Target, the H/ACA RNA-protein complex protein Gar1 from Ignisphaera: MVWQYCFCGVTSLTTKPLGSVIHVTKSNYVIVKLSESHELPHVGVEVVNANNEVIGKVIDIIGPTAQPFAVIKPLKHTVTSLLKPTSFLFYRIPRKSGKKGRRHEL

Starting minibinder: GLNVLPVPEPSFRKDLPDILEFFFRIVKEQILKTRPDRVRILFRRFSGGKWRLVKEKEYPASEFLRFINNQ

The predicted pose of the binder on its target:
Amino acid sequence: MVWQYCFCGVTSLTTKPLGSVIHVTKSNYVIVKLSESHELPHVGVEVVNANNEVIGKVIDIIGPTAQPFAVIKPLKHTVTSLLKPTSFLFYRIPRKSGKKGRRHEL
Amino acid sequence: GLNVLPVPEPSFRKDLPDILEFFFRIVKEQILKTRPDRVRILFRRFSGGKWRLVKEKEYPASEFLRFINNQ
Repeated sequence: MVWQYCFCGVTSLTTKPLGSVIHVTKSNYVIVKLSESHELPHVGVEVVNANNEVIGKVIDIIGPTAQPFAVIKPLKHTVTSLLKPTSFLFYRIPRKSGKKGRRHEL
Repeated sequence: GLNVLPVPEPSFRKDLPDILEFFFRIVKEQILKTRPDRVRILFRRFSGGKWRLVKEKEYPASEFLRFINNQ
């Protein structure tokens, strides 16, 4: 049986830690203290909670370079009412490996 | 020492003062904590799939603190 192969390629998403919610502004933007990472999330990346539920998208990165913060635009106002200080969020990026063995083998 | 601080791109967004208020608060806290001589503000914009440095300005920390406190 040589037909088994993994379809976790070009359409899969890589989930990375973003950080902890520390503030929601009066205009309903979510401020996240970024975790220790050498990579800044891209503008437009999708932000999810631990249950893989979508929160919104990153629109900006602000603050000290040693401790950056992400500004998140929520999908809708009701999303922010469920966030508490210290809620930990994640972001999703498409995996661009491209060269997945999608070929059906023999 | 020297601190490097990205700032949101100026825009016509009505919520910019709200975000700036938070930004100034964290900058003030960082200055008081680390006691740098100077503060360097980086203006970054996201374009072409990456963050790009658009402008950079440097101020004495005491001058920047006075600016923040007068806001």

Every structure and effect reported here is computed rather than measured.

## Mutant 1: F12K

F12K is predicted to stabilize binding relative to the starting design. Neither side chain at this binder loop position touches the target steadily, so local contacts do not explain the gain. Elsewhere, binder N3 gains packing and backbone hydrogen bonds with target T65, while binder F22 loses target I62. The mutant becomes the reference, the best design so far, on which further replacements are made.

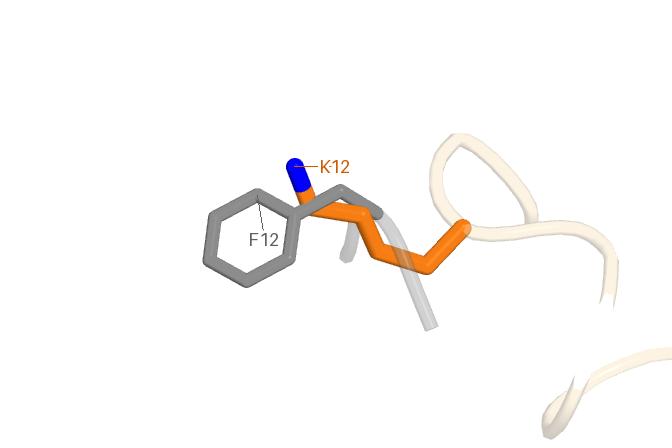
F12K, with the old side chain in gray and the new in orange; target residues, blue in these close-ups, are too distant to be drawn here. In every panel, a dashed line is a polar contact in that particular model; the text counts only contacts that most of the models share.

## Mutant 2: F22K

F22K brings a large decline in predicted affinity. In the reference, this phenylalanine of the binder's first helix rests against target I22, H23, I31 and F69. With lysine, the binder cannot be placed reliably on the target. The largely nonpolar patch probably needs a hydrophobic partner and offers little to offset the burial of a charge.

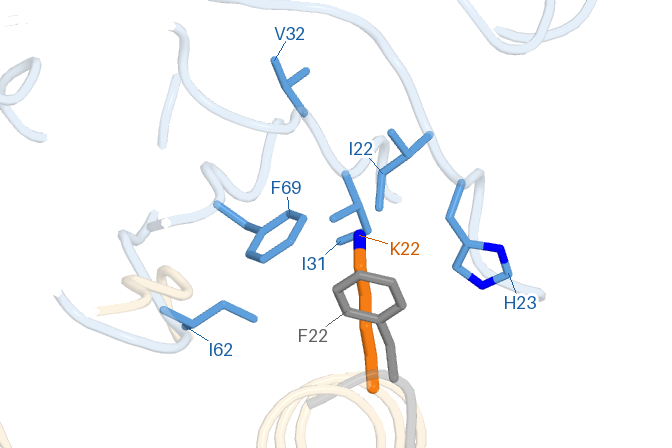
F22K, laid onto the reference pose, with target I22, H23, I31, V32, I62 and F69.

## Mutant 3: L2F

L2F weakens the modelled interface. Leucine in the binder's first strand only grazes target P64, and the larger phenylalanine does no more than brush G63 and P64. Nearby, binder N3 loses a hydrogen bond to target T65 and binder L5 stops packing there. The ring may disturb this segment, although binder D18 and F22 gain packing elsewhere.

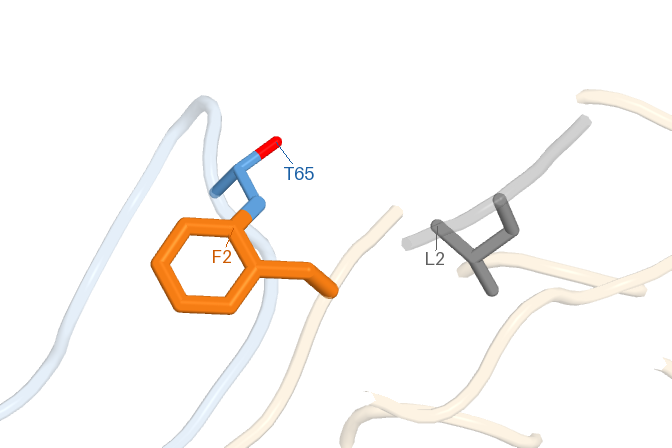
L2F, with the old binder laid onto the new pose, near target T65.

## Mutant 4: L5S+D18T

Computationally, L5S+D18T binds far less favorably than the reference, and its pose is too uncertain to assign contacts. Binder L5 normally lies against target I61, I62 and T65, with a backbone hydrogen bond to G63. Binder D18, in the first helix, hydrogen-bonds to target T25 and S27 and to the backbone of K26 and S27. Serine removes nonpolar surface and threonine removes the carboxylate, so either could be responsible.

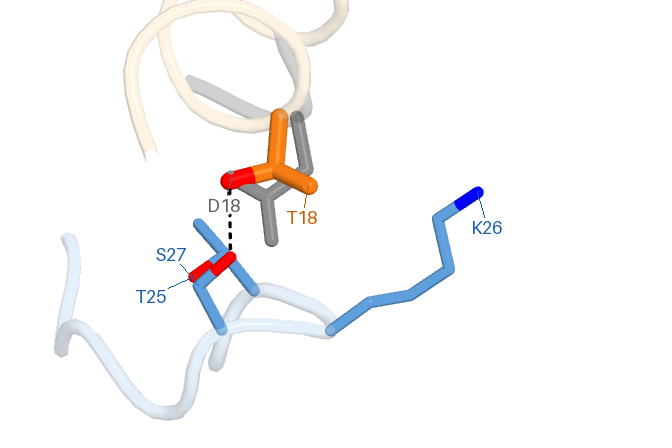
The D18T replacement with target T25, K26 and S27.

## Mutant 5: P8I+F46N

In silico, P8I+F46N should raise affinity. In a binder loop, I8 keeps proline's packing on target D60 and adds a backbone hydrogen bond to it, plausibly through the amide hydrogen that proline lacks. In the second strand, N46 retains target V43 but loses H42, and binder W51 loses its hydrogen bond to the target P41 backbone. This mutant alone cannot apportion the gain, and both replacements pass into the new reference.

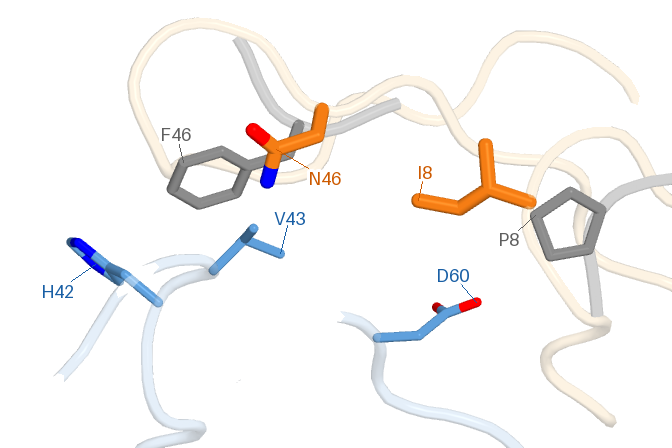
P8I+F46N with target H42, V43 and D60.

## Mutant 6: L16P

The prediction for L16P is destabilized binding. Leucine in the binder's first helix has no lasting target contact, whereas proline packs against target Y29, and binder N3 and W51 regain hydrogen bonds. These additions do not account for a decline. Leucine may instead support the binder's own structure in a way that proline cannot.

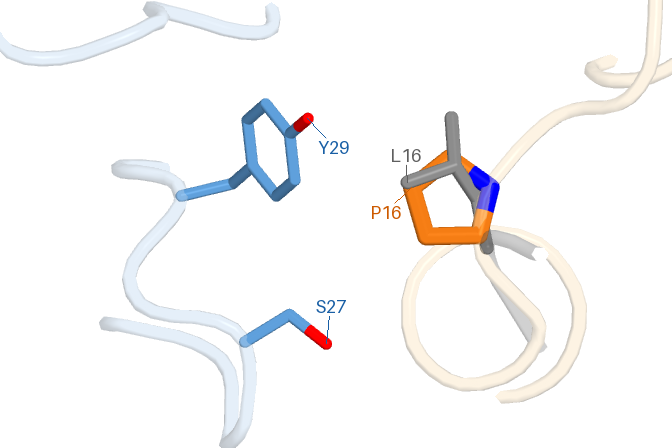
L16P with target S27 and Y29.

## Mutant 7: F22Y+I26V

Predicted affinity for F22Y+I26V falls below that of the reference. Binder Y22 keeps target I22, H23 and I31 but loses I62 and F69. One helical turn away, binder V26 still meets target P64 and F69, as isoleucine does. The tyrosine hydroxyl may fit poorly in this nonpolar patch, though the pair leaves the cause unresolved.

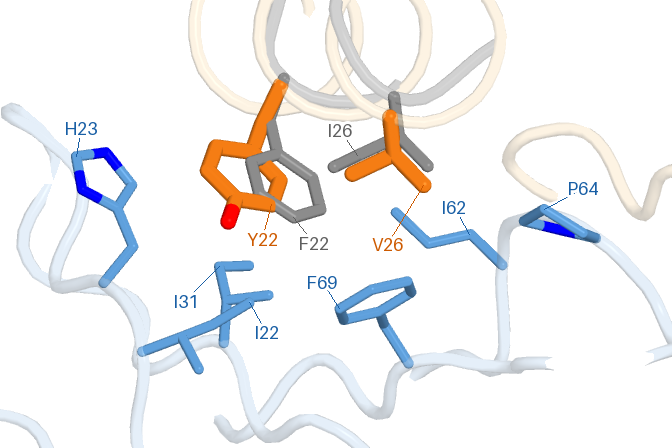
F22Y+I26V with target I22, H23, I31, I62, P64 and F69.

## Mutant 8: N46F

N46F strengthens the modelled interface. The restored phenylalanine covers target H42 as well as V43, probably because its ring offers a broader nonpolar face than asparagine. Binder W51 recovers its hydrogen bond to the target P41 backbone, and binder R13 gains one to that of I59. The result implies that P8I supplies the gain in mutant 5. The new reference carries P8I+F12K.

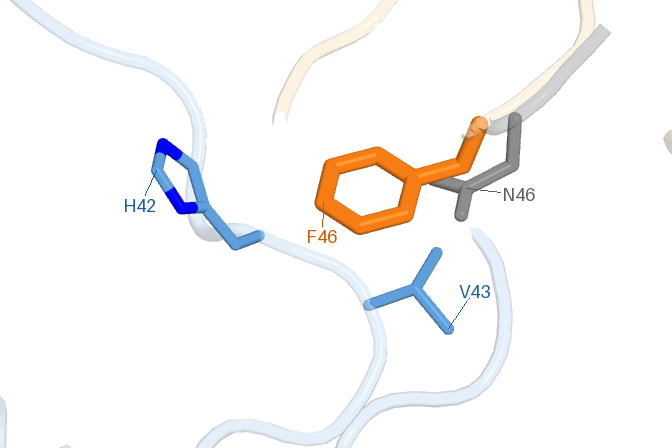
N46F with target H42 and V43.

## Mutant 9: I26V

By computation, the binder carrying I26V binds comparably to the reference. The shorter side chain keeps target F69 but no longer reaches P64, and binder D18 loses its hydrogen bond to target T25. This tolerance points to F22Y as the likelier liability in mutant 7, although the backgrounds differ. The reference keeps isoleucine.

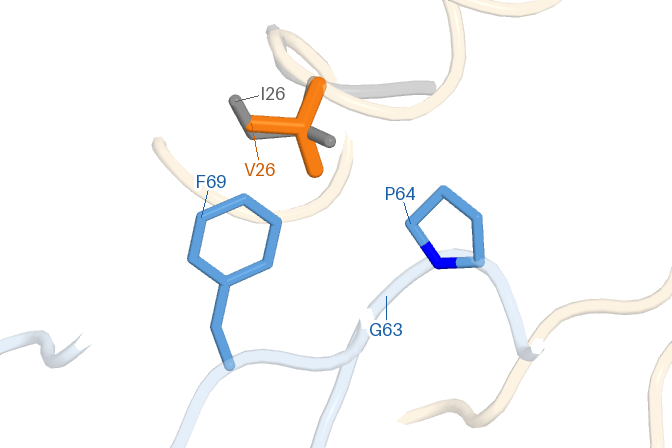
I26V with target G63, P64 and F69.

## Mutant 10: L16D+I26V

L16D+I26V is expected to lower affinity. Unlike leucine, binder D16 engages the target, hydrogen-bonding to T25 and S27 and packing on S27 and Y29. Binder V26 again loses target P64, while binder D18 and R13 lose hydrogen bonds to target T25 and I59, respectively. Because I26V alone is about neutral, L16D is the probable cause despite its new contacts.

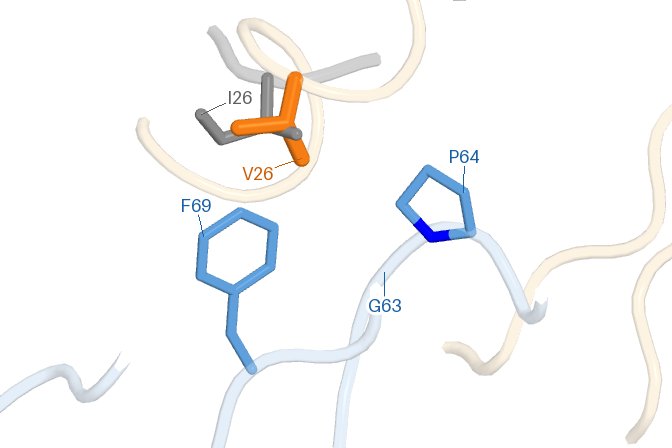
The I26V replacement of this pair with target G63, P64 and F69.

## Mutant 11: P6E+L16D

P6E+L16D is predicted to be roughly neutral for binding. Binder loop residue P6 has only glancing contact with target D60, I61 and I62, whereas E6 packs on T65 and hydrogen-bonds to it through backbone and side chain. Binder D16 bonds to target S27 and leans on Y29. The pose shifts: binder V7 and I8 gain packing, while N3 gives up target T65 and L5 gives up target I62. Gains and losses appear to cancel, and neither replacement is kept.

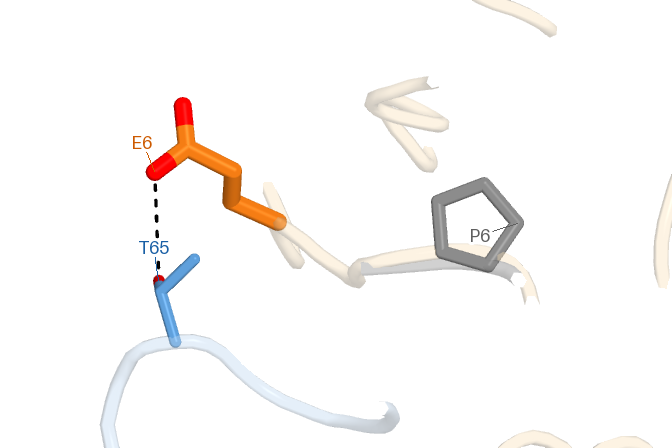
P6E, with the old binder laid onto the new pose, beside target T65.

## Mutant 12: L16D

L16D alone gives a decline in predicted affinity. The aspartate packs on target Y29 without hydrogen-bonding to the target, and binder D18 again loses its bond to T25. That bond is also absent in the neutral mutant 9, so it is an incomplete explanation. As with proline, the cost may lie in removing leucine from the helix. P6E thus seems to compensate in mutant 11.

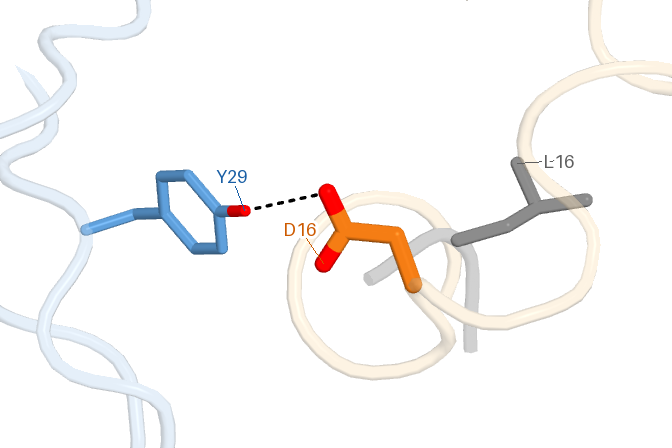
L16D with target Y29.

## Mutant 13: K55R

K55R leaves the modelled interface essentially intact. This position in the binder's third strand makes no sustained target contact with either residue, and the positive charge is conserved. The replacement is not carried forward.

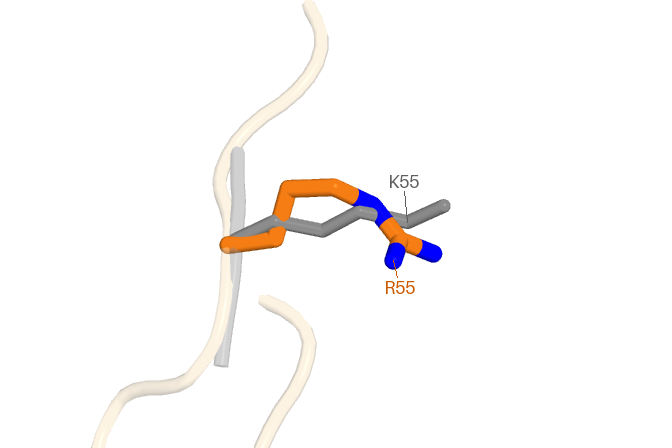
K55R, with no target residue close enough to be drawn.

## Mutant 14: L16D+V54I

The L16D+V54I binder is computed to bind less favorably than the reference. Neither position, in the first helix and third strand respectively, holds a steady target contact before or after replacement. Binder R13 and D18 lose their hydrogen bonds to target I59 and T25, respectively. The outcome resembles that of L16D alone, with no sign of rescue by V54I.

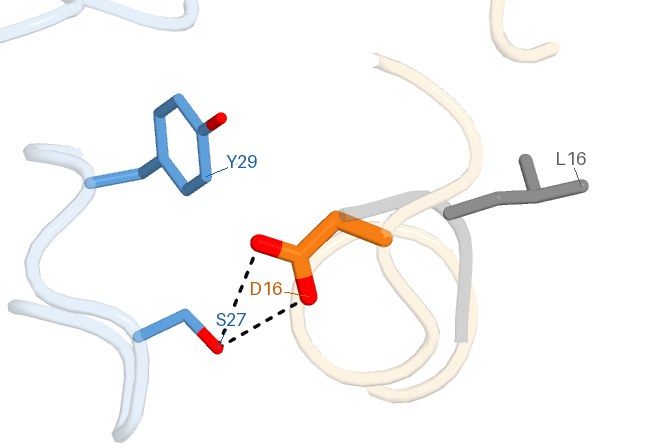
The L16D replacement of this pair with target S27 and Y29.

## Mutant 15: R13M

In silico, R13M should lower affinity. Arginine reaches from a binder loop to form a salt bridge with target D60 and a hydrogen bond to the I59 backbone. Uncharged methionine can make neither and has no stable target contact. Added packing by binder V4 and W51 apparently does not make up for the lost polar pairing.

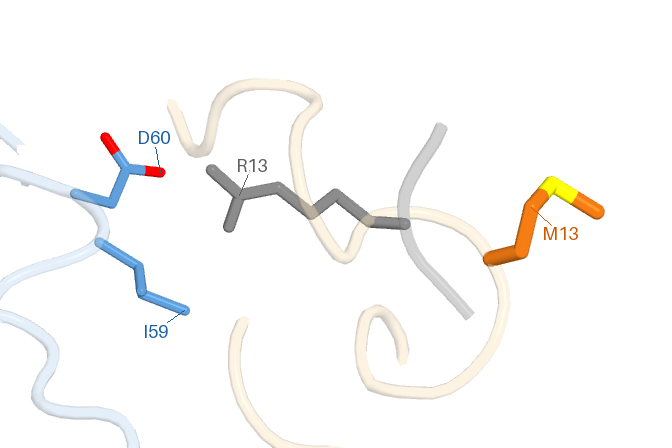
R13M with target I59 and D60.

## Mutant 16: F46E

F46E is predicted to destabilize binding. Binder F46 sits against target H42 and V43, which glutamate only skims. As with asparagine, a polar side chain seems a poor substitute for the ring on this target loop.

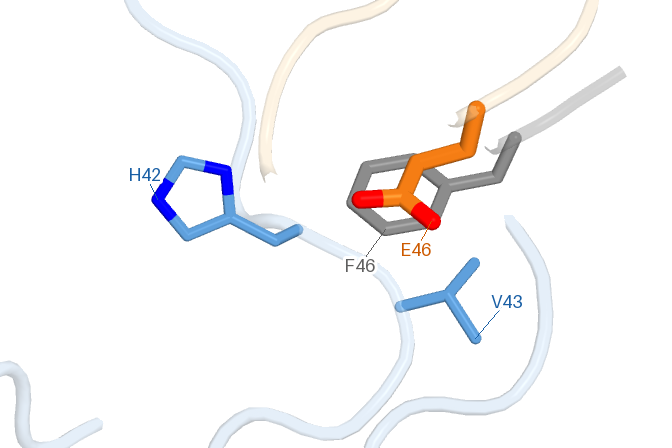
F46E with target H42 and V43.

## Mutant 17: I19V+F46R

I19V+F46R lowers predicted affinity relative to the reference. In the first helix, binder V19 keeps isoleucine's contact with target V71 and adds Y29. Binder R46 keeps target V43 but loses H42, and binder G49 and W51 lose their hydrogen bonds to target H42 and P41. These losses echo the other polar replacements at position 46, although neither change is tested alone.

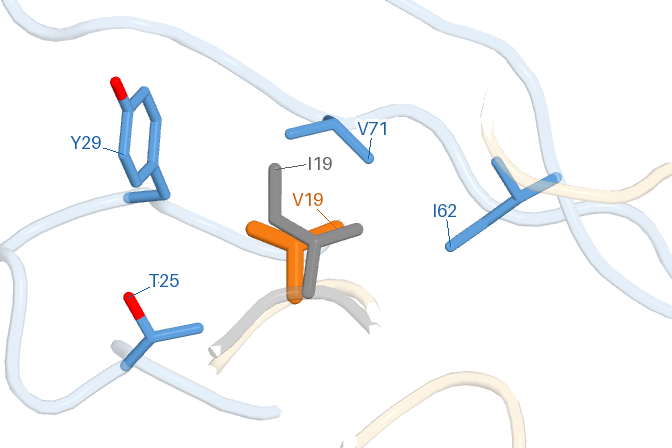
The I19V replacement with target T25, Y29, I62 and V71.

## Final design

The best design overall is mutant 8, which differs from the start by P8I+F12K. It has a confidently modelled interface and is predicted to bind far better than the starting binder.

Final sequence: GLNVLPVIEPSKRKDLPDILEFFFRIVKEQILKTRPDRVRILFRRFSGGKWRLVKEKEYPASEFLRFINNQ

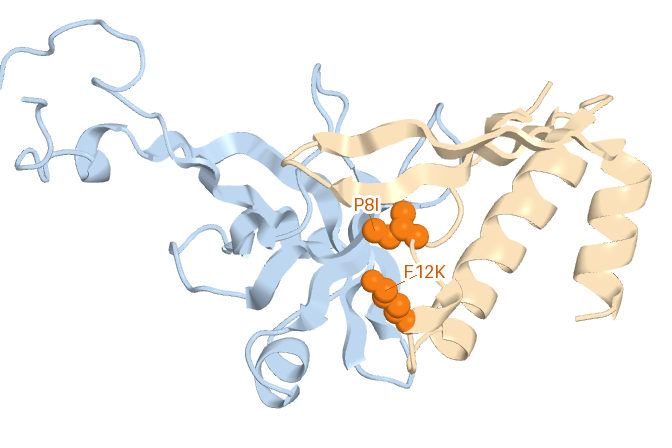
The final complex, with the target in pale blue, the binder in pale orange and the side chains that differ from the start as orange spheres.

The predictions favor a hydrophobic helix face against the target's strands. Binder F22 covers target I22, I31, I62 and F69, flanked by binder I19, F23 and I26, with valine tolerated at 26. A second nonpolar group, binder F46 and W51, lies against the target loop around V43.

Around these, the favored design pairs polar groups with the target. Binder R13 and R44 form salt bridges with target D60, and binder D18 hydrogen-bonds to target T25, K26 and S27. Binder N3, L5 and I8 make backbone hydrogen bonds to target T65, G63 and D60, respectively, with isoleucine preferred to proline at 8. Lysine at binder position 12 and leucine at 16 are favored although neither has a steady target contact.

The predictions argue against lysine and probably tyrosine at binder position 22, polar or charged residues at 46, and loss of the arginine at 13. They also disfavor phenylalanine at 2, the L5S+D18T pair, and proline or aspartate at 16, even where these add target contacts.